User: The target is an S1 RNA-binding domain-containing protein from Mycoplasmatota.

Target sequence: MKNGDIVTGKVKSINKNYFWVDLPNDYQGVVFIQEVSDYYIKNLSEMFVLGDEIKLKVLSVSHRNKKASLSFKAIRPKYLKIPFTYKINETKNGFENLFQHAKKEVEKWRK

Starting nanobody, numbered sequentially: EVQLVESGGGLVQAGGSLRLSCVASGIDVSTSHLAWYRQPPGNERDWVATIILRSTMYADSVKGRFTVSRDNAKNTLYLQMNSLEPEDTATYYCWDFLDEIWGQGTLVTVSS

The predicted pose of the binder on its target:
Amino acid sequence: MKNGDIVTGKVKSINKNYFWVDLPNDYQGVVFIQEVSDYYIKNLSEMFVLGDEIKLKVLSVSHRNKKASLSFKAIRPKYLKIPFTYKINETKNGFENLFQHAKKEVEKWRK
Amino acid sequence: EVQLVESGGGLVQAGGSLRLSCVASGIDVSTSHLAWYRQPPGNERDWVATIILRSTMYADSVKGRFTVSRDNAKNTLYLQMNSLEPEDTATYYCWDFLDEIWGQGTLVTVSS
């Protein structure tokens, strides 16, 4: 597991400003509320349920402690206001209505 | 071995500015999940700011006055503190969230 990977986490606990997931190989991941959405979120517990399996992008990893910082919004254009970074464009392109305007040019960029 | 060493603290008058440094070893600051905390005299450590990749987050009490940044070539995290108030008096700590390592801290005293 390395920065930029897309992994599936199983929601373990939900706090006011972040939630923890279980990851493969006994890793644990954290998702901070700022990495859930660029838009306002009233309660994380209204968006996520314990035991849910969620695809998340790895932002940073400590192999020493088997922990990672993850992003929910980085692969979900619906939750991004202005999602342009080179690394995001390598996996998914991220304007909110990008999927509504899916065109061959977007697929060219993904290659 | 992960180590964090803070510096740049000192005495400053209210309204002044100060820049704190946190030099890291054993980790790459450019991809680390790092934070600044502060501990006012006789109080618990309070969160100040966090940086991971391009994301920065600030406590409400410091928004608009403090800026977290980094210099990847020097493997150093910075906290630029402007418009300092006596309430900003504290020992400031650098924190590596994923490795759970604290620095030793640097004292900032803001006089009126």

Advisor: Every structure and outcome here is a model's prediction, plausible but never measured.

User: The first design swaps the binder's Arg54→His and Ser55→Leu in CDR2. Arg54 has no steady contact; Ser55 hydrogen-bonds to target Glu35. Is affinity likely to rise or fall?

Advisor: Likely to fall, so the starting design remains the current lead. No reliable pose emerges, but leucine cannot make serine's hydrogen bond, which may contribute.

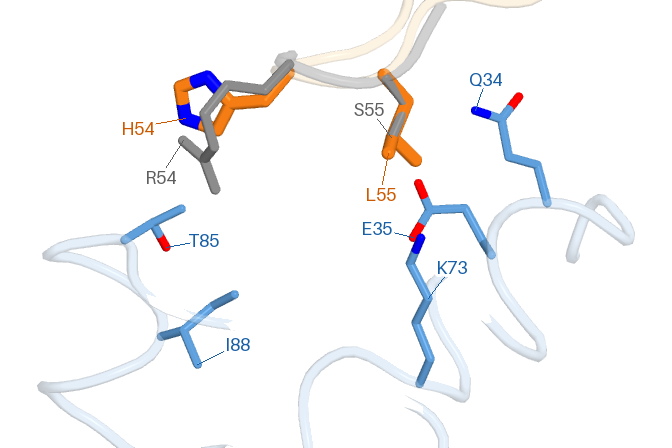
Arg54→His and Ser55→Leu overlaid on the earlier pose near target Gln34 and Glu35, with old side chains gray, new ones orange and target residues blue. The close-ups each come from a single predicted structure, whose polar contacts are dashed; the discussion ignores those that don't recur across predictions.

User: Take Thr31→Ser in CDR1 with Met57→Ile. Thr31's backbone bonds to target Ser60; Met57 rests against target Phe32 and Gln34. Is predicted binding weaker or stronger?

Advisor: Probably neither, so the lead stays. The pose is uncertain, though serine keeps the backbone and isoleucine stays hydrophobic.

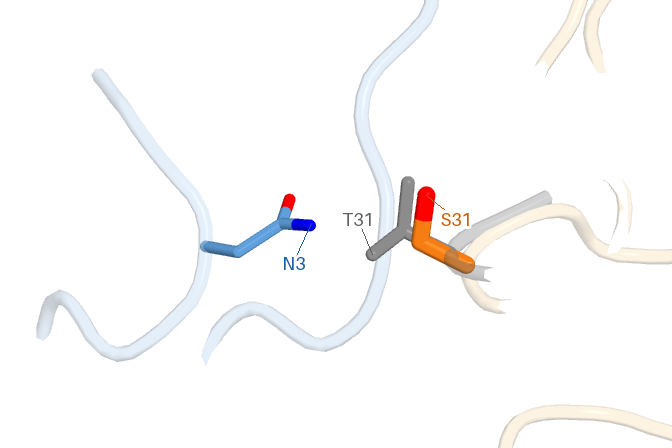
Thr31→Ser beside target Asn3.

User: Would Ser55→Gly with Thr56→Val destabilise the complex? Ser55 bonds to target Glu35, and Thr56 grazes Gln34.

Advisor: Yes, most likely. The binder cannot be placed confidently; losing Ser55's hydroxyl is again a possible cause.

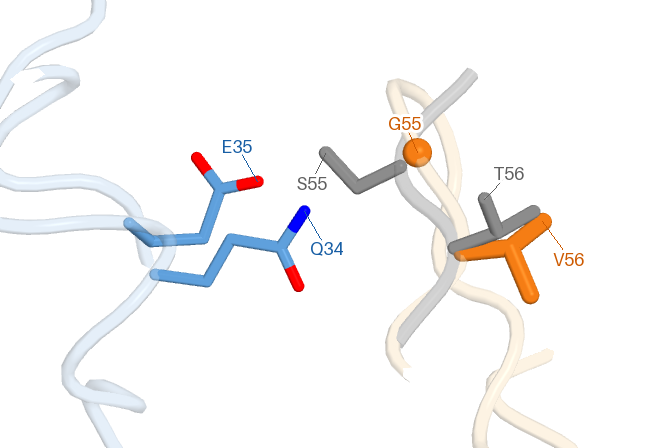
Ser55→Gly and Thr56→Val overlaid on the earlier pose near target Gln34 and Glu35.

User: In CDR3, Asp99 forms a salt bridge with target Arg64 and hydrogen bonds with Ser62 and Asn65. Would binding suffer with Asp99→Gly?

Advisor: Yes, it is predicted to suffer. The pose is unresolved, but glycine has no charge to pair with the arginine.

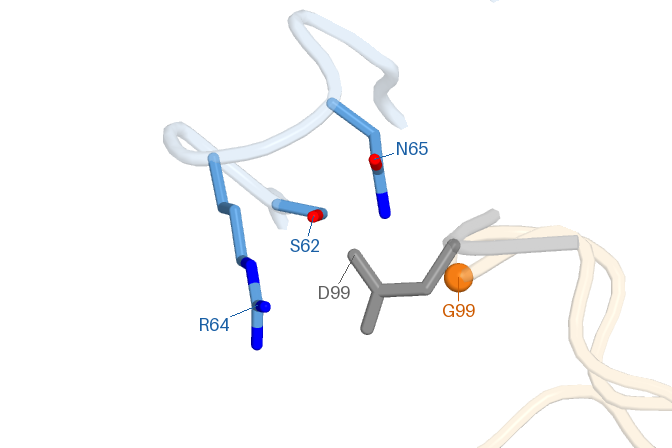
Asp99→Gly near target Ser62, Arg64 and Asn65.

User: Leu53 leans on target Leu59. What does Leu53→Val do to predicted affinity?

Advisor: It raises predicted affinity, and this becomes the current lead. Valine keeps the same hydrophobic contact, so the contacts don't explain the gain.

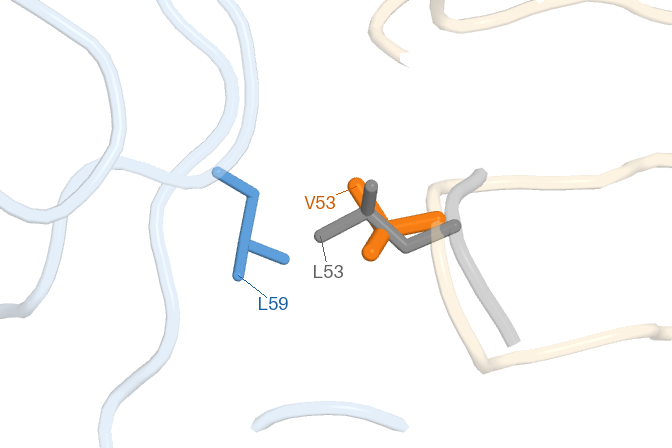
Leu53→Val beside target Leu59.

User: Is Ser55→Ala, at the hydrogen bond to target Glu35, likely to gain or lose affinity?

Advisor: Likely to lose a great deal, with no dependable pose. Only the hydroxyl is removed, which suggests that its bond to the carboxylate matters.

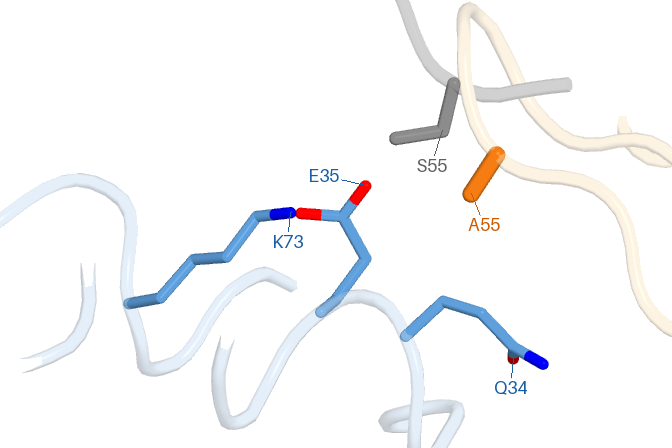
Ser55→Ala near target Gln34, Glu35 and Lys73.

User: Consider Ser32→Val with Leu98→Glu. Ser32 brushes target Ser60; Leu98 lies against target Ser60, Val61, Lys67 and Ala68, its backbone bonding to Asn65. Is binding expected to be weaker or stronger?

Advisor: Much weaker, most likely, and the pose is uncertain. A charge may be costly against that partly nonpolar patch, though either swap could be responsible.

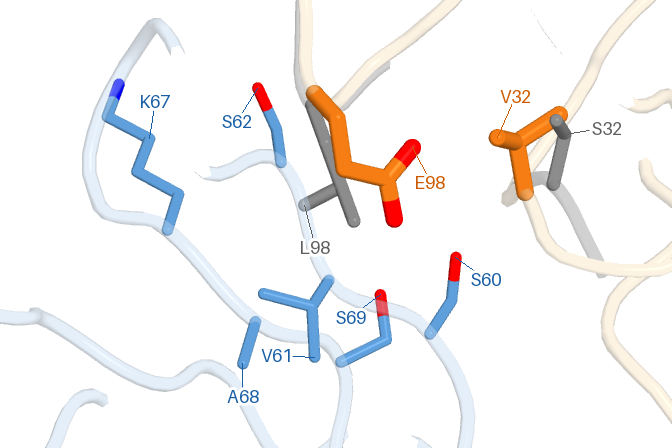
Ser32→Val and Leu98→Glu overlaid on the earlier pose near target Ser60, Val61 and Lys67.

User: Would Thr31→Ile with Val53→Leu destabilise the complex? Thr31's backbone bonds to target Ser60, and Val53 meets Leu59.

Advisor: Yes, probably. No convincing pose appears. Restoring leucine undoes the earlier gain, so isoleucine's own effect is unclear.

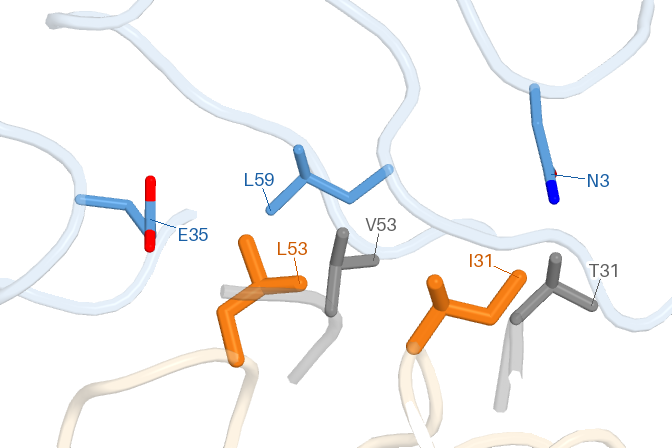
Thr31→Ile and Val53→Leu near target Asn3, Glu35 and Leu59.

User: Would binding suffer with Ser55→Arg and Leu98→Ile? Ser55 bonds to target Glu35; Leu98 covers the patch around target Val61.

Advisor: Yes, severely, the model predicts, without settling on a pose. Arginine could in principle pair with Glu35, but may be too long. Isoleucine's different branching might also fit poorly.

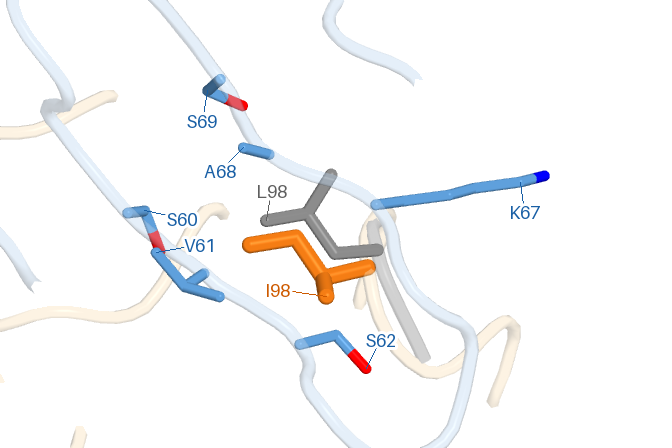
Leu98→Ile overlaid on the earlier pose near target Ser60, Val61 and Ala68.

User: What do Ile52→Met and Leu98→Ala do to modelled affinity? Ile52 now just skims target Leu59 and Ser69, while Leu98 sits against Val61 and its neighbours.

Advisor: They lower predicted affinity sharply. The pose is unreliable, but alanine would plausibly leave much of that patch uncovered; methionine's share is unknown.

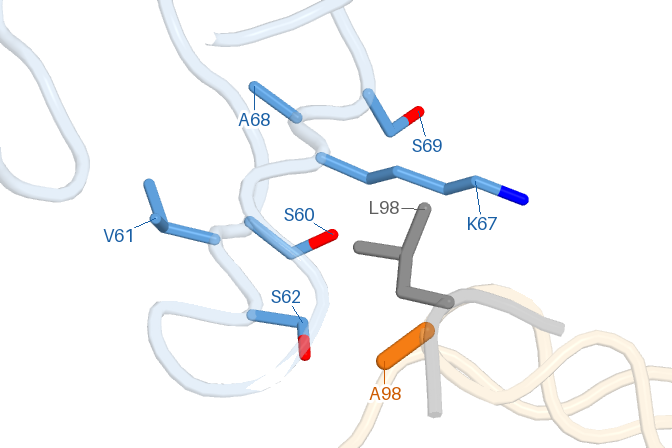
Leu98→Ala near target Ser60, Val61 and Ala68.

User: Now Ser32→Tyr and Leu98→Tyr, where serine brushes target Ser60 and leucine covers the same patch. Is affinity likely to rise or fall?

Advisor: Likely to rise greatly, making this the current lead. Tyr32 presses against target Ser62 and hydrogen-bonds to it and Arg64. Tyr98 keeps leucine's packing, extends it to target Ser62, and hydrogen-bonds to Ser60 and Ser69, including their backbones.

The pose shifts. Ile52 settles against target Ser69 and Met57 against Glu35, while Val53 loosens from Leu59. Asp99 gains salt-bridge contact with target Arg64 but loses its Ser62 bond and its backbone bond to Asn65. Rings tipped with hydroxyls seem to suit this serine-rich surface, though neither swap can be credited alone.

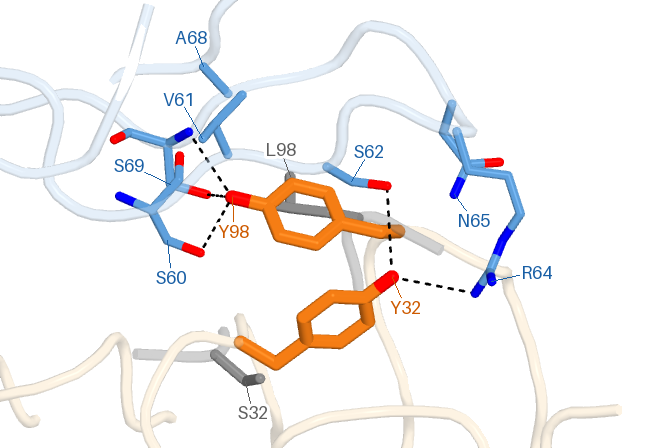
Ser32→Tyr and Leu98→Tyr among target Ser60, Ser62, Arg64 and Ser69.

User: Is Tyr32→Asn with Ile52→Gln predicted to bind weaker or stronger? Tyr32 bonds to target Ser62 and Arg64; Ile52 contacts Leu59 and Ser69.

Advisor: Far weaker, most likely, with no trustworthy pose. Asparagine may lack tyrosine's reach, and polar glutamine may suit target Leu59 poorly.

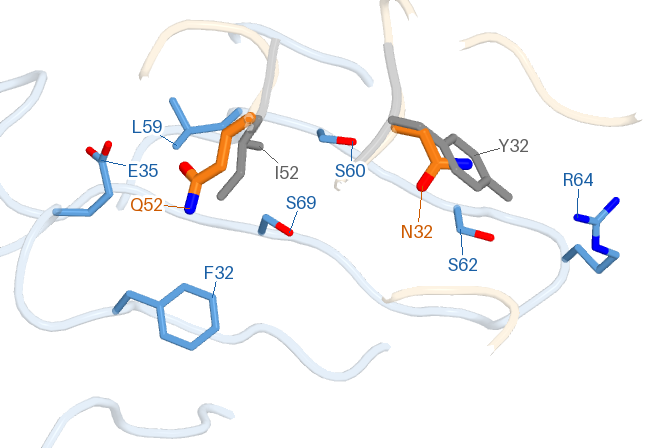
Tyr32→Asn and Ile52→Gln overlaid on the earlier pose near target Leu59, Ser62 and Arg64.

User: Would Tyr98→His with Asp99→Glu destabilise the complex? Tyr98 bonds to target Ser60 and Ser69, and Asp99 to Arg64 and Asn65.

Advisor: Yes, it is likely much less stable, and the pose is unclear. Keeping a ring and a charge is apparently insufficient: histidine is shorter and glutamate longer, so either could miss its partners.

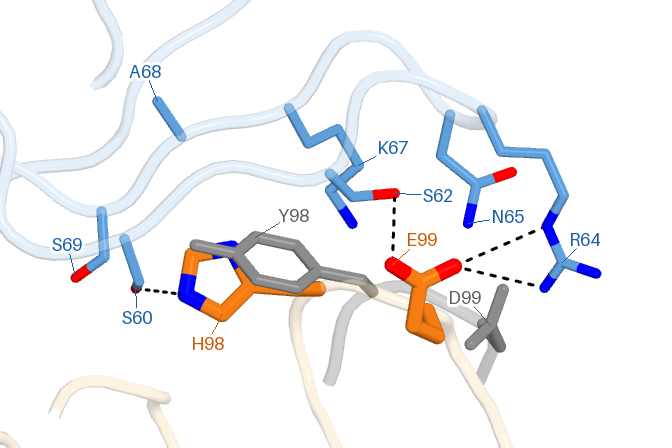
Tyr98→His and Asp99→Glu near target Ser60, Arg64 and Ser69.

User: Neither Ser30 nor Thr56 has a steady target contact. Would binding suffer with Ser30→Glu and Thr56→Tyr?

Advisor: No, it is expected to improve, and this becomes the current lead. The pose shifts, yet neither new residue steadily touches the target, so contacts leave the gain unexplained.

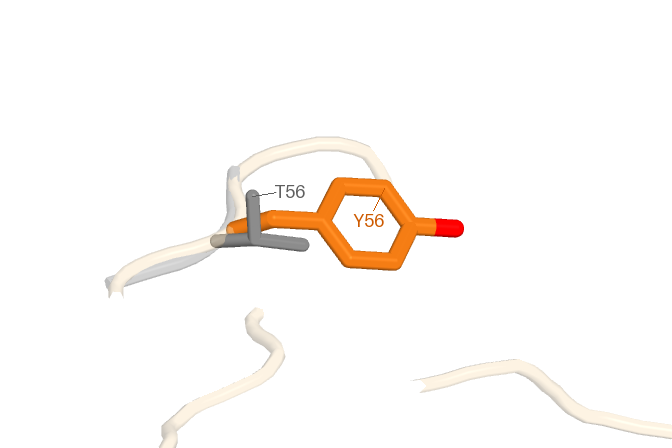
Thr56→Tyr, with no target residue close enough to draw.

User: Val53 now only grazes target Asn3, Leu59 and Ser60. What does Val53→Ala do to computed affinity?

Advisor: It leaves predicted affinity about unchanged, and the lead keeps valine. Alanine still brushes target Leu59, so this position probably contributes little in this pose.

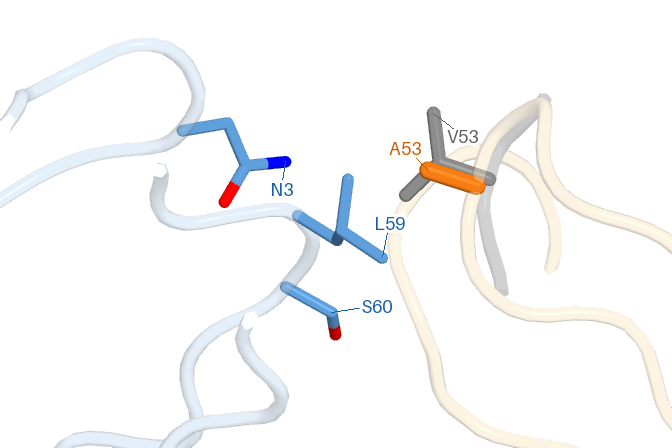
Val53→Ala near target Asn3, Leu59 and Ser60.

User: Is Asp99→Gly likely to gain or lose affinity in this lead, where aspartate pairs with target Arg64 and bonds to Asn65?

Advisor: Likely to lose. Glycine only skims target Asn65, and Tyr32 loses its bond to Arg64. The binder's Gly26 backbone picks up Arg64, and Tyr98 meets Asn65, but these apparently cannot replace the salt bridge.

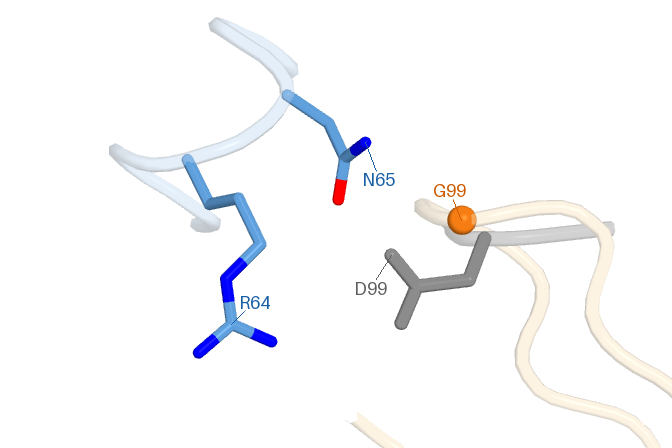
Asp99→Gly beside target Arg64 and Asn65.

User: Take Gly26→Arg with Tyr32→Arg. Gly26 lightly touches target Arg64; Tyr32 bonds to it and Ser62. Is modelled binding weaker or stronger?

Advisor: Much weaker, most likely. No firm pose emerges, but added positive charges could repel target Arg64, and tyrosine's ring is gone.

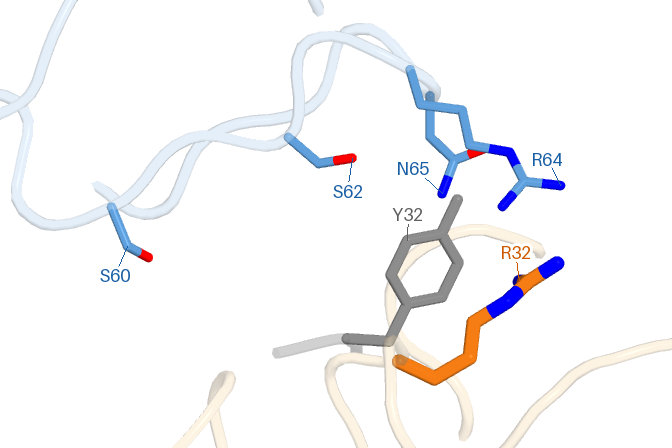
Tyr32→Arg near target Ser60, Ser62 and Arg64.

User: Would Val53→Ala with Tyr98→Glu destabilise the complex? Val53 grazes target Leu59; Tyr98 lies against Val61 and bonds to Ser60 and Ser69.

Advisor: Yes, severely by prediction, with the pose in doubt. Val53→Ala alone is about neutral, which points to Tyr98→Glu. Glutamate probably cannot reproduce the ring's broad packing.

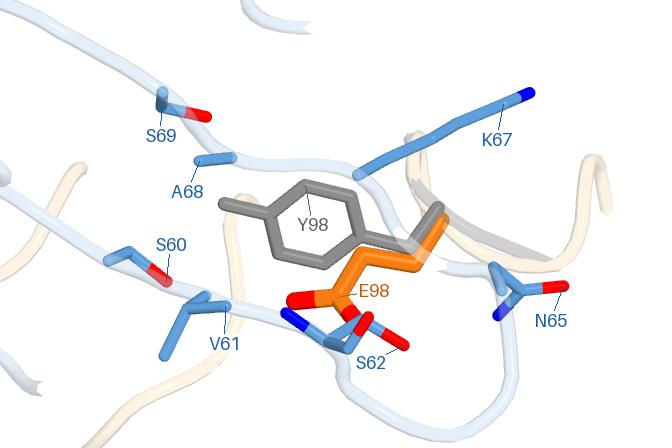
Tyr98→Glu overlaid on the earlier pose near target Ser60, Val61 and Ser69.

User: Ser55 still bonds to target Glu35. Would binding suffer with Ser55→Glu?

Advisor: Yes, it is predicted to suffer badly. The pose is uncertain, but a hydrogen-bond donor gives way to a carboxylate that would likely repel Glu35.

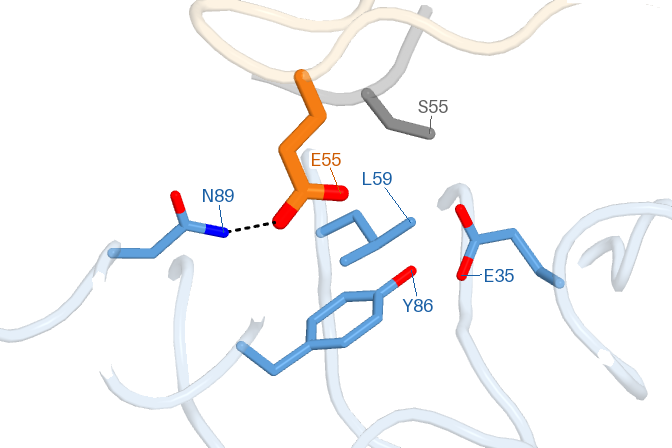
Ser55→Glu near target Glu35 and Leu59.

User: Which design is best overall?

Advisor: The one carrying Ser30→Glu, Ser32→Tyr, Leu53→Val, Thr56→Tyr and Leu98→Tyr. It is predicted to bind far better than the start, with a confidently modelled interface.

Final sequence: EVQLVESGGGLVQAGGSLRLSCVASGIDVETYHLAWYRQPPGNERDWVATIIVRSYMYADSVKGRFTVSRDNAKNTLYLQMNSLEPEDTATYYCWDFYDEIWGQGTLVTVSS

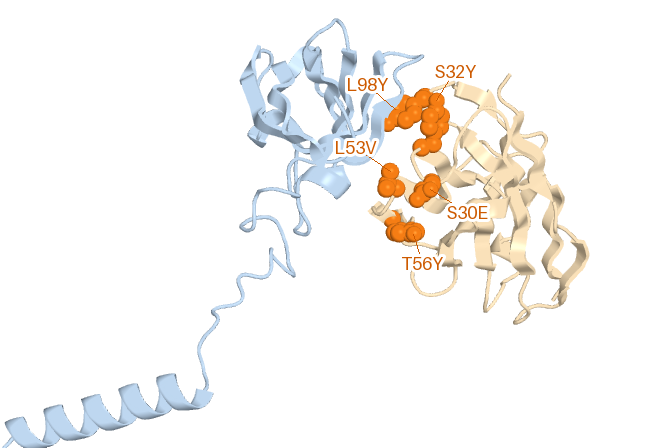
The final complex, target pale blue and binder pale orange, with changed side chains as orange spheres.

User: What does this target want from a binder?

Advisor: The predictions favor tyrosines at binder positions 32 and 98, combining packing with hydrogen bonds along the target's Ser60–Ser69 stretch. They favor serine at 55, whose small hydroxyl meets target Glu35, and aspartate at 99, opposite target Arg64.

Other modelled contacts support these. Thr31's backbone bonds to target Ser60, His33 meets Phe32 and Ser69, and Glu100 pairs with Lys67. The binder's hydrophobic Ile52, Met57 and Phe97 cover target Leu59, Phe32 and Trp20, respectively. Position 53 accepts valine or alanine, while Glu30 and Tyr56 help as a pair for unclear reasons.

The predictions argue against replacing Ser55, removing Asp99's charge, or putting an acid at 98. More tentatively, since these swaps come paired with others, they disfavor shrinking either interface tyrosine or adding positive charge near target Arg64.